# What makes a binder better against the IPExxxVDY family protein from Cloacibacterium? A trial-by-trial answer

Start with a histidine. It sits on a helix of the target, next to an acidic residue and close to a pair of phenylalanines, so one small patch offers an aromatic ring that can also hydrogen-bond, a negative charge and a greasy surface. Most of the binder's contacts gather around it. The target is an IPExxxVDY family protein from Cloacibacterium, and the binder is a small helical protein.

Target sequence: MLKNKKIFLDLEDDEPMDIGLLRLAKKLPDHEIFFEINKINPFQFVRTDDLKIKQFCFTKFEGYHKETKNCYSIVSNKSAPLRKKTDNELFAQTEEIKFLMPKNKDVDYIIYAKDSFKDFSLILLPENIMFQIQDFSLQPNSELYKLINYYE

Starting design: GEEDEEDDEGLTEEERQQRRNAKEKFREFLDDDLGDDATEEDKQAAINWIVEYAELMRGSGVSKKLVLRVEADLQSLYAERFGQ

The two are predicted to dock like this:
Amino acid sequence: MLKNKKIFLDLEDDEPMDIGLLRLAKKLPDHEIFFEINKINPFQFVRTDDLKIKQFCFTKFEGYHKETKNCYSIVSNKSAPLRKKTDNELFAQTEEIKFLMPKNKDVDYIIYAKDSFKDFSLILLPENIMFQIQDFSLQPNSELYKLINYYE
Amino acid sequence: GEEDEEDDEGLTEEERQQRRNAKEKFREFLDDDLGDDATEEDKQAAINWIVEYAELMRGSGVSKKLVLRVEADLQSLYAERFGQ
Repeated sequence: MLKNKKIFLDLEDDEPMDIGLLRLAKKLPDHEIFFEINKINPFQFVRTDDLKIKQFCFTKFEGYHKETKNCYSIVSNKSAPLRKKTDNELFAQTEEIKFLMPKNKDVDYIIYAKDSFKDFSLILLPENIMFQIQDFSLQPNSELYKLINYYE
Repeated sequence: GEEDEEDDEGLTEEERQQRRNAKEKFREFLDDDLGDDATEEDKQAAINWIVEYAELMRGSGVSKKLVLRVEADLQSLYAERFGQ
């Protein structure tokens, strides 16, 4: 009896999280990319609140698959640039950028699911614009893991 | 500052390309995805297309000037297709 009291629901903090890595085959702005994604899927990604780390903002799009009740989030790996106050420099235009996955700067977007079901095959991607989703196991001690689970 | 009447001239090269891309995609939609009969369903689908595209632009941090120019362009193409 007491041996079975470990609460099954408290395991998410200790287990790796599966996410998807998205890479563009063609450099396009967000609205063109998501328009093409939405055109071929039975659900629509829409812009929602940015994912934020301190002053850095990462654009986030969310899609809800009504039949499976999966909620997918697609977030830019690269933050919007921050303009630094560098009036004294010849480069006055210095911009500060942060990456969610700084060891993987070639990744354009990160995809994750808020539900327990991780099935990225349900998202159709336009082959002329994007490579196939790369599965990636995100470790619990990573900053990104903690950030995503904070927004659950 | 305040922008005059040089909207097409006030766009960056990247913004001009995005404007051309939007028009091209809408023309393709009108030509390839809709029938020849200009039904009310076709008109509504074309309106929905414009609205969805513009909403994604606003959500993507595109300049307000570019969104307004693209909306005007797409509405113009709509009027050419369905206004007569």

Nobody has measured any of this: the structures and the binding outcomes below are all computed.

The histidine is the target's H31. In the starting model, the binder's helix 3 supplied Y53, L56, M57 and S60 around it, with S60's side chain also hydrogen-bonding to H31's backbone. W49 and E52 lay against the target's F35, and L56 also touched F34 and F35. G59 made a hydrogen bond from its own backbone to the target's R47. From helix 2, Q18 rested on P29 and H31, N21 hydrogen-bonded to E32, and K25 formed a salt bridge with E36.

Each trial changed the best design so far, and a change was kept only if the prediction improved.

## 1. Q18N and E52L

Binding affinity following Q18N plus E52L turned out lower, by prediction, so neither change was kept. Q18, on helix 2, had rested against the target's P29 and H31; E52, on helix 3, had lain against F35. The model placed neither new side chain with confidence. Q18N shortens a polar side chain, while E52L trades a charge for a greasy group. With both made together, the loss can't be assigned to either.

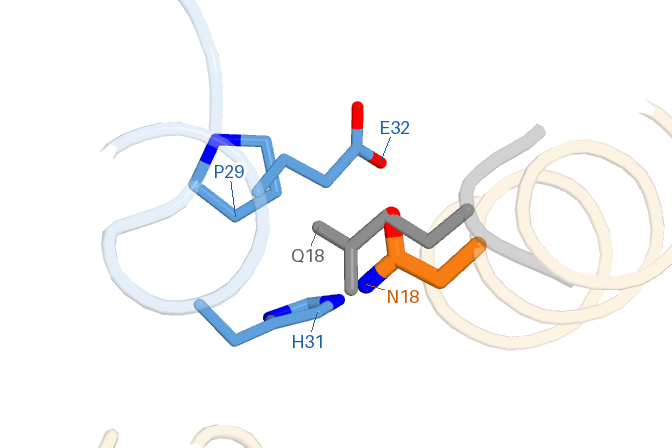
Close-up of Q18N, with the old side chain in gray, the new one in orange and the target's P29, H31 and E32 in blue. Each close-up shows one of several predicted models, with close polar atoms joined by dashes; the discussion ignores those that don't recur across predictions.

## 2. L56F and M57W

L56F with M57W, applied to this binder, was predicted to yield a much looser binder of the target. The starting design remained the best design so far. Both residues are on helix 3, where L56 had touched the target's H31, F34 and F35 and M57 had covered H31. Neither replacement settled into a reliable position. Both swaps put in bulky aromatic rings, and a likely reason is that there was too little room for them. Which one mattered more is unknown.

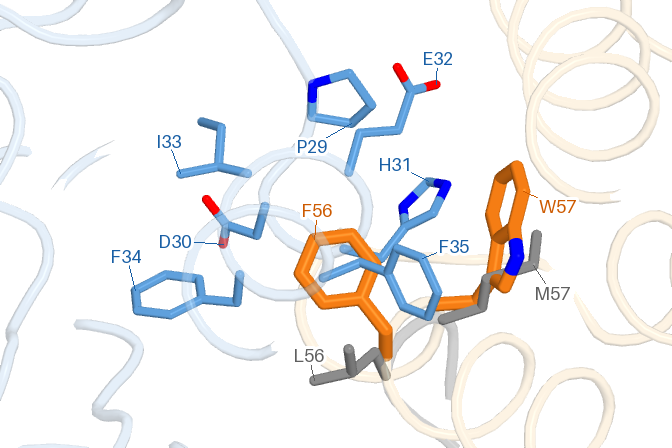
Close-up of L56F and M57W, laid onto the earlier design's pose, with the target's P29, D30, H31, E32, I33, F34 and F35.

## 3. Q18I

In silico, Q18I should lower affinity for the target, by a plain margin, and Q18 stayed. This is the helix 2 position whose glutamine lay on the target's P29 and H31. Isoleucine had no dependable placement there. It is greasy and branched, without glutamine's polar end, which may suit a spot beside a histidine less well.

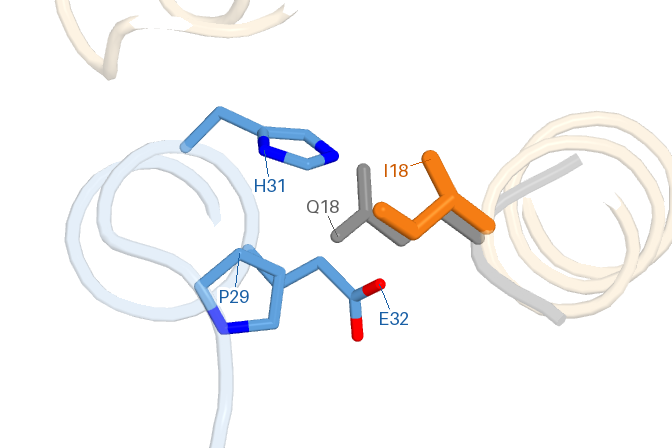
Close-up of Q18I, with the target's P29, H31 and E32.

## 4. N21S

Flagging N21S: probably indistinguishable from the best design so far, so it was not carried forward. N21, also on helix 2, had hydrogen-bonded to the target's E32 and lain against it. Serine kept only a faint touch on E32. Since the prediction hardly moved, the original hydrogen bond was perhaps worth little overall.

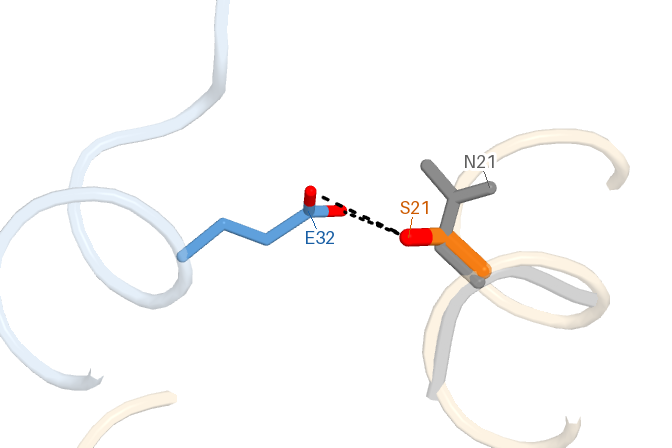
Close-up of N21S, with the target's E32.

## 5. L56K

Binding affinity following L56K turned out far lower in the prediction, and L56 was retained. The leucine, on helix 3, had been in contact with the target's H31, F34 and F35. The lysine could not be placed with confidence. The probable reason is its charge: a positive group is a poor replacement for a greasy one facing two phenylalanines.

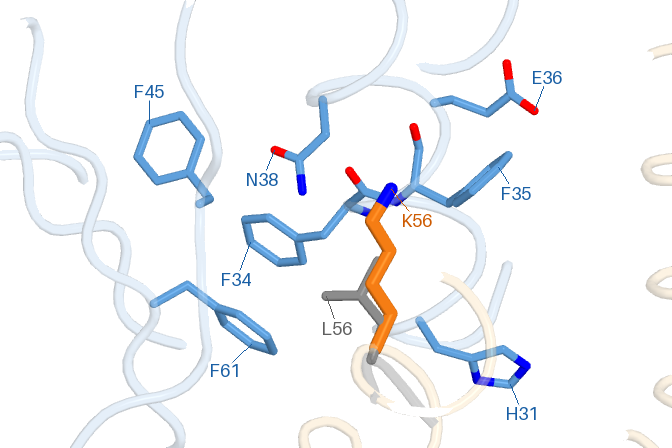
Close-up of L56K, laid onto the earlier design's pose, with the target's H31, F34, F35, E36, N38, F45 and F61.

## 6. Y53N

Y53N, applied to this binder, was predicted to yield a far looser binder of the target. It was dropped. Y53, on helix 3, had set its ring against the target's H31 and F35. Asparagine is small and polar with no ring, and the model found no trustworthy position for it. Losing that aromatic surface is the likeliest cause.

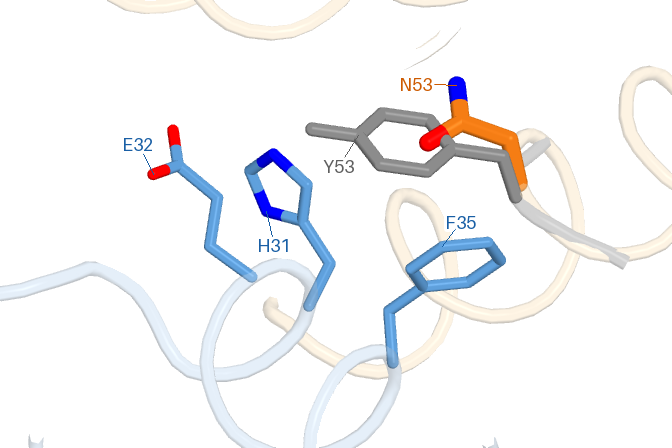
Close-up of Y53N, laid onto the earlier design's pose, with the target's H31, E32 and F35.

## 7. W49Q and M57Q

In silico, W49Q together with M57Q should lower affinity for the target, and by a lot. Neither went forward. On helix 3, W49 had lain against the target's F35 and M57 against H31. Neither glutamine had a clear placement. Two greasy side chains became polar amides at once, which probably weakened the nonpolar contact, but the pair doesn't show which position cost more.

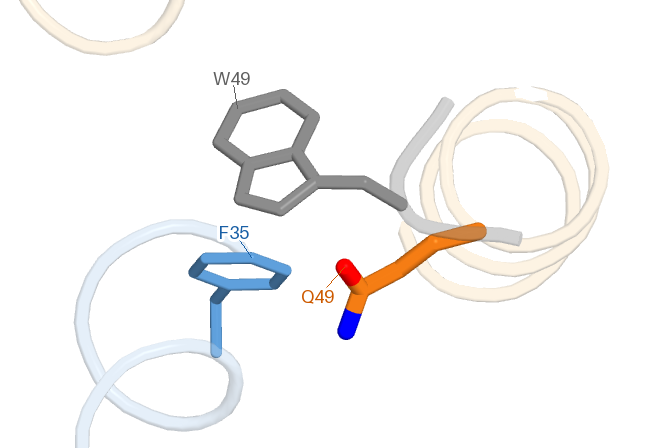
Close-up of W49Q, laid onto the earlier design's pose, with the target's F35.

## 8. Y53F and M57Y

Flagging Y53F with M57Y: probably much looser than the best design so far, which therefore stood. Y53 had touched the target's H31 and F35, and M57 had touched H31. Y53F removes only a hydroxyl, while M57Y replaces a flexible chain with a rigid ring. Neither new residue was placed reliably, so the contacts don't explain the drop or divide it between the two.

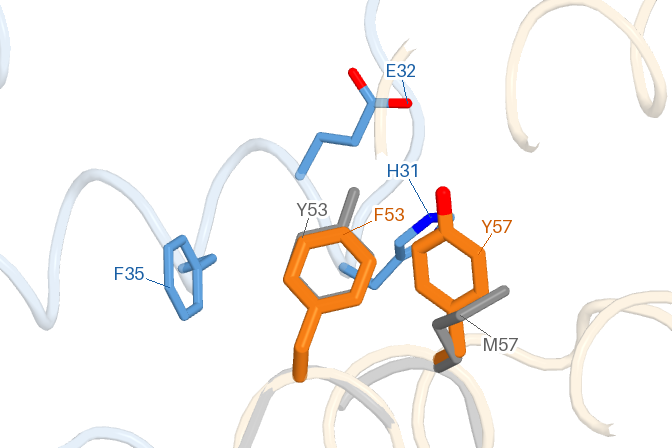
Close-up of Y53F and M57Y, laid onto the earlier design's pose, with the target's H31, E32 and F35.

## 9. L56F and M57S

Binding affinity following L56F plus M57S turned out far lower, again by prediction, and both were discarded. L56 had lain on the target's H31, F34 and F35, with M57 beside it on H31. The model was unsure of both replacements. One side chain grew and its neighbor shrank, so a poorer fit is plausible, but the blame can't be split.

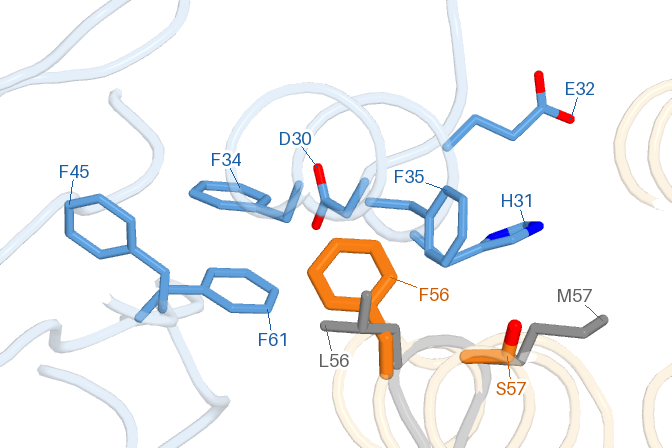
Close-up of L56F and M57S, laid onto the earlier design's pose, with the target's D30, H31, E32, F34, F35, F45 and F61.

## 10. M57L

M57L, applied to this binder, was predicted to yield a far looser binder of the target, and M57 stayed. This change stood alone, so the loss belongs to position 57. Methionine had covered the target's H31; leucine had no confident placement. Both are greasy, so greasiness alone is evidently not enough. Methionine's longer, unbranched chain may be what fits.

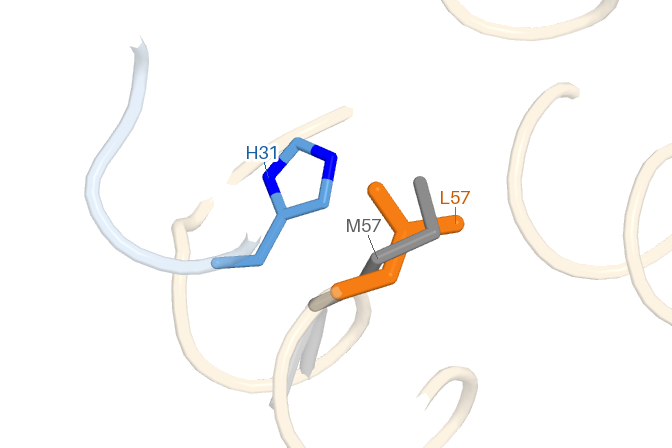
Close-up of M57L, with the target's H31.

## 11. G59A

In silico, G59A should raise affinity for the target, and by a large margin. It became the best design so far, and the trials that follow build on it. Position 59 is on helix 3, where the glycine's backbone had hydrogen-bonded to the target's R47. Alanine kept that bond and also rested its side chain on R47. Elsewhere, the binder's V62, in the loop after the helix, gained contact with H31. The added methyl group, small enough to fit, probably accounts for the new contact with R47.

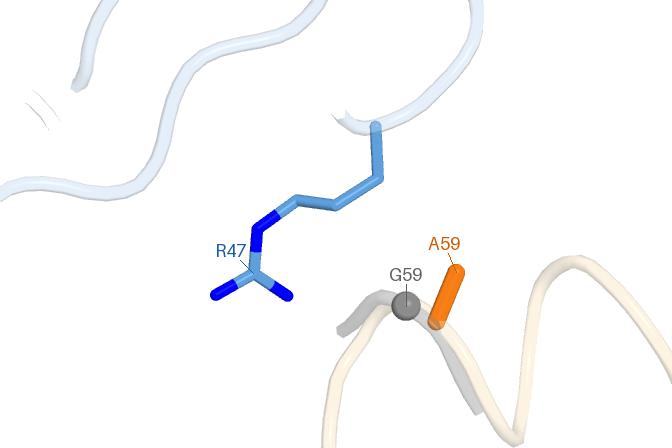
Close-up of G59A, with the target's R47.

## 12. Q18A

Flagging Q18A: probably far looser than the best design so far, so Q18 was kept. The glutamine had rested on the target's P29 and H31. Alanine lost P29 and only grazed H31 and E32. It is most likely just too short to cover that surface.

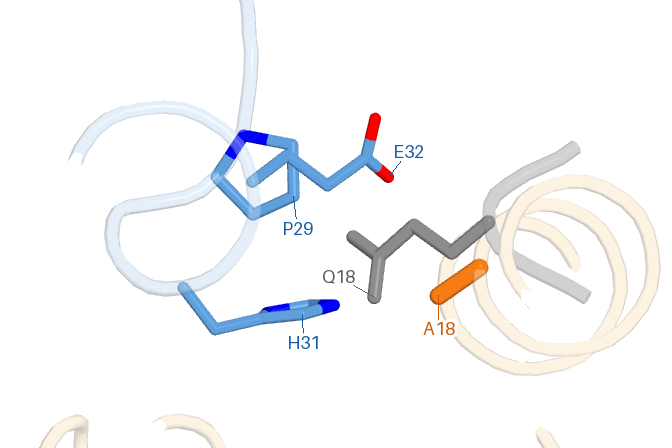
Close-up of Q18A, with the target's P29, H31 and E32.

## 13. Q18N

Binding affinity following Q18N turned out lower, the prediction said, and it was not adopted. This time the change came without E52L, on the design carrying A59. Asparagine made only light contact with the target's P29, H31 and E32, where glutamine had lain firmly on P29 and H31. The binder's K25 gained contact with E32, but that evidently didn't compensate. Asparagine keeps the polar amide on a shorter chain, so reach seems to matter.

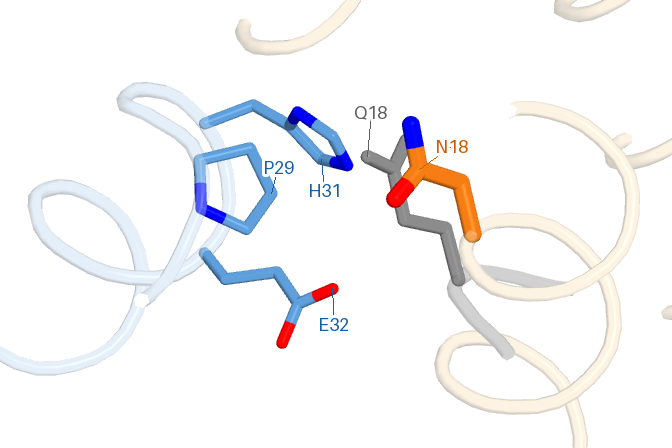
Close-up of Q18N, with the target's P29, H31 and E32.

## 14. Q18Y

Q18Y, applied to this binder, was predicted to yield a binder of the target equivalent to the best design so far. It was not carried forward. Tyrosine held the same contacts with the target's P29 and H31 as glutamine, while V62 lost its touch on H31. Tyrosine is also long and has a polar group, which may be why it could stand in.

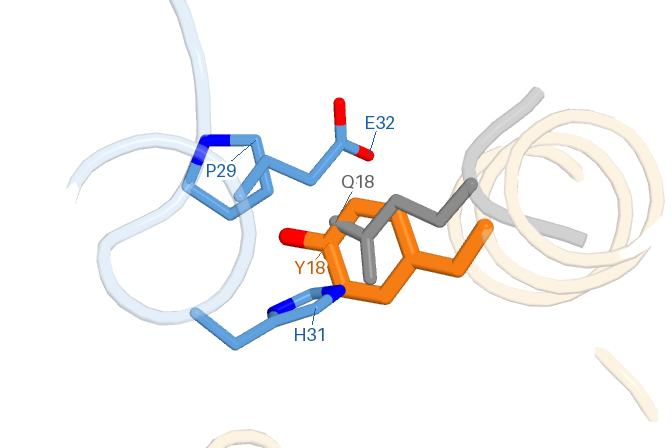
Close-up of Q18Y, with the target's P29, H31 and E32.

## 15. M57L

In silico, M57L should lower affinity for the target, again by a large margin, so M57 remained. This was the earlier swap repeated with A59 in place. Leucine still had no confident position where methionine had covered the target's H31. The better background did not rescue it, and the contacts offer no further explanation.

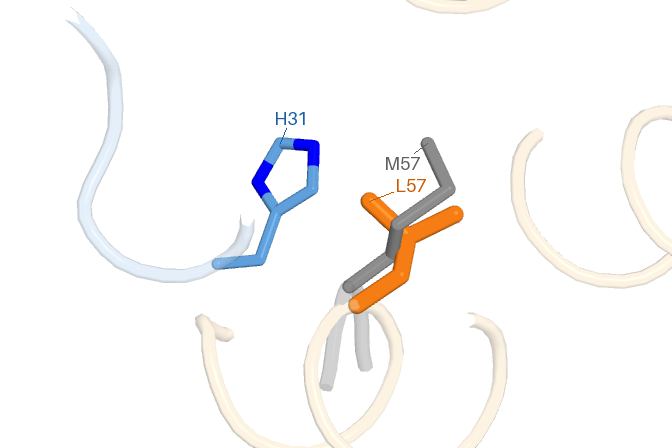
Close-up of M57L, with the target's H31.

## 16. N21R and W49F

Flagging N21R with W49F: probably tighter than the best design so far, by a plain margin. Both were carried forward together. On helix 2, N21 had hydrogen-bonded to the target's E32; R21 formed a salt bridge with E32 and also reached L28. On helix 3, F49 kept W49's contact with F35. The new pairing of opposite charges is a plausible source of the gain, but W49F was never tried alone, so its share is unknown.

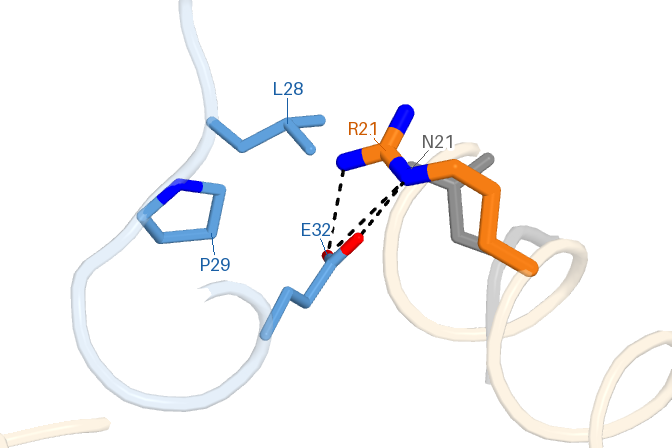
Close-up of N21R, with the target's L28, P29 and E32.

## 17. M57S

Binding affinity following M57S turned out far lower, as predicted on the design with R21, F49 and A59. M57 stayed. Serine still touched the target's H31, but the binder's A59 lost its contact with R47. Serine is much smaller than methionine and probably covers H31 less fully.

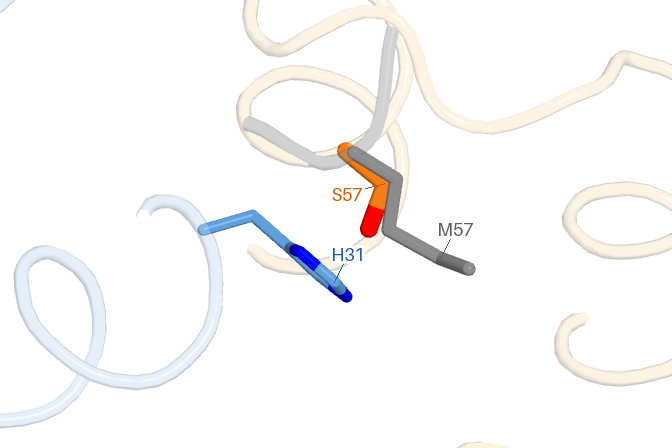
Close-up of M57S, with the target's H31.

## 18. L56Y and V62R

L56Y with V62R, applied to this binder, was predicted to yield a far looser binder of the target, and neither was kept. L56 had lain on the target's H31, F34 and F35, and V62 on H31. Neither replacement was placed with confidence. The pair brings in a larger, more polar ring and a positive charge where greasy side chains had sat, which probably suits the patch poorly. Their separate effects are unknown.

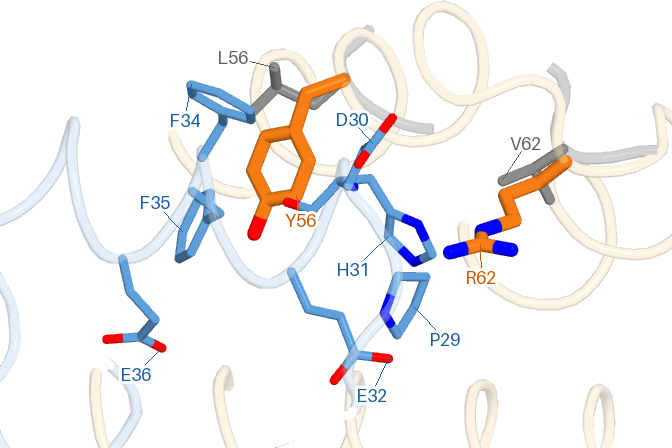
Close-up of L56Y and V62R, laid onto the earlier design's pose, with the target's P29, D30, H31, E32, F34, F35 and E36.

## The overall best

The best design overall was the one from trial 16, carrying N21R, W49F and G59A. It was predicted to bind far better than the starting design.

Final design: GEEDEEDDEGLTEEERQQRRRAKEKFREFLDDDLGDDATEEDKQAAINFIVEYAELMRASGVSKKLVLRVEADLQSLYAERFGQ

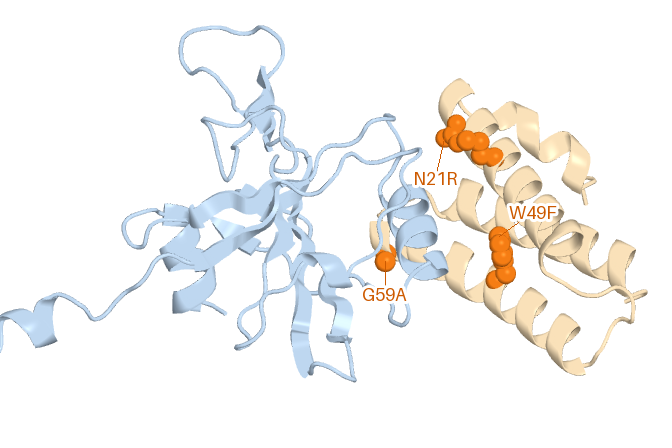
The whole final complex, with the target in pale blue, the binder in pale orange and the side chains that differ from the start as orange spheres.

## What this target wants from a binder

The predictions favor a greasy, closely fitted helix 3 over the target's H31, F34 and F35. Position 57 wants methionine: leucine and serine each failed alone, and every pair that changed it failed too. Position 56 wants leucine. Lysine failed there alone, while phenylalanine and tyrosine failed only alongside other changes, so the case against them is weaker. Position 53 wants an aromatic ring, since asparagine failed; whether phenylalanine would do is unsettled. Position 49 accepts phenylalanine against F35.

At position 59, the predictions favor alanine, which is small enough to keep the backbone hydrogen bond to R47 and adds contact with it. S60, never varied, hydrogen-bonds to H31's backbone and is sensibly left alone.

On helix 2, position 18 wants reach plus a polar group: glutamine and tyrosine were equivalent, while asparagine, isoleucine and alanine were worse. Position 21 tolerates serine, and arginine looks attractive opposite E32, though its benefit was never separated from W49F. K25, also untested, pairs with E36 but sits near the like-charged K39.

What to avoid is a charge at position 56, a shortened side chain at 18, and any of the substitutions tried at 57.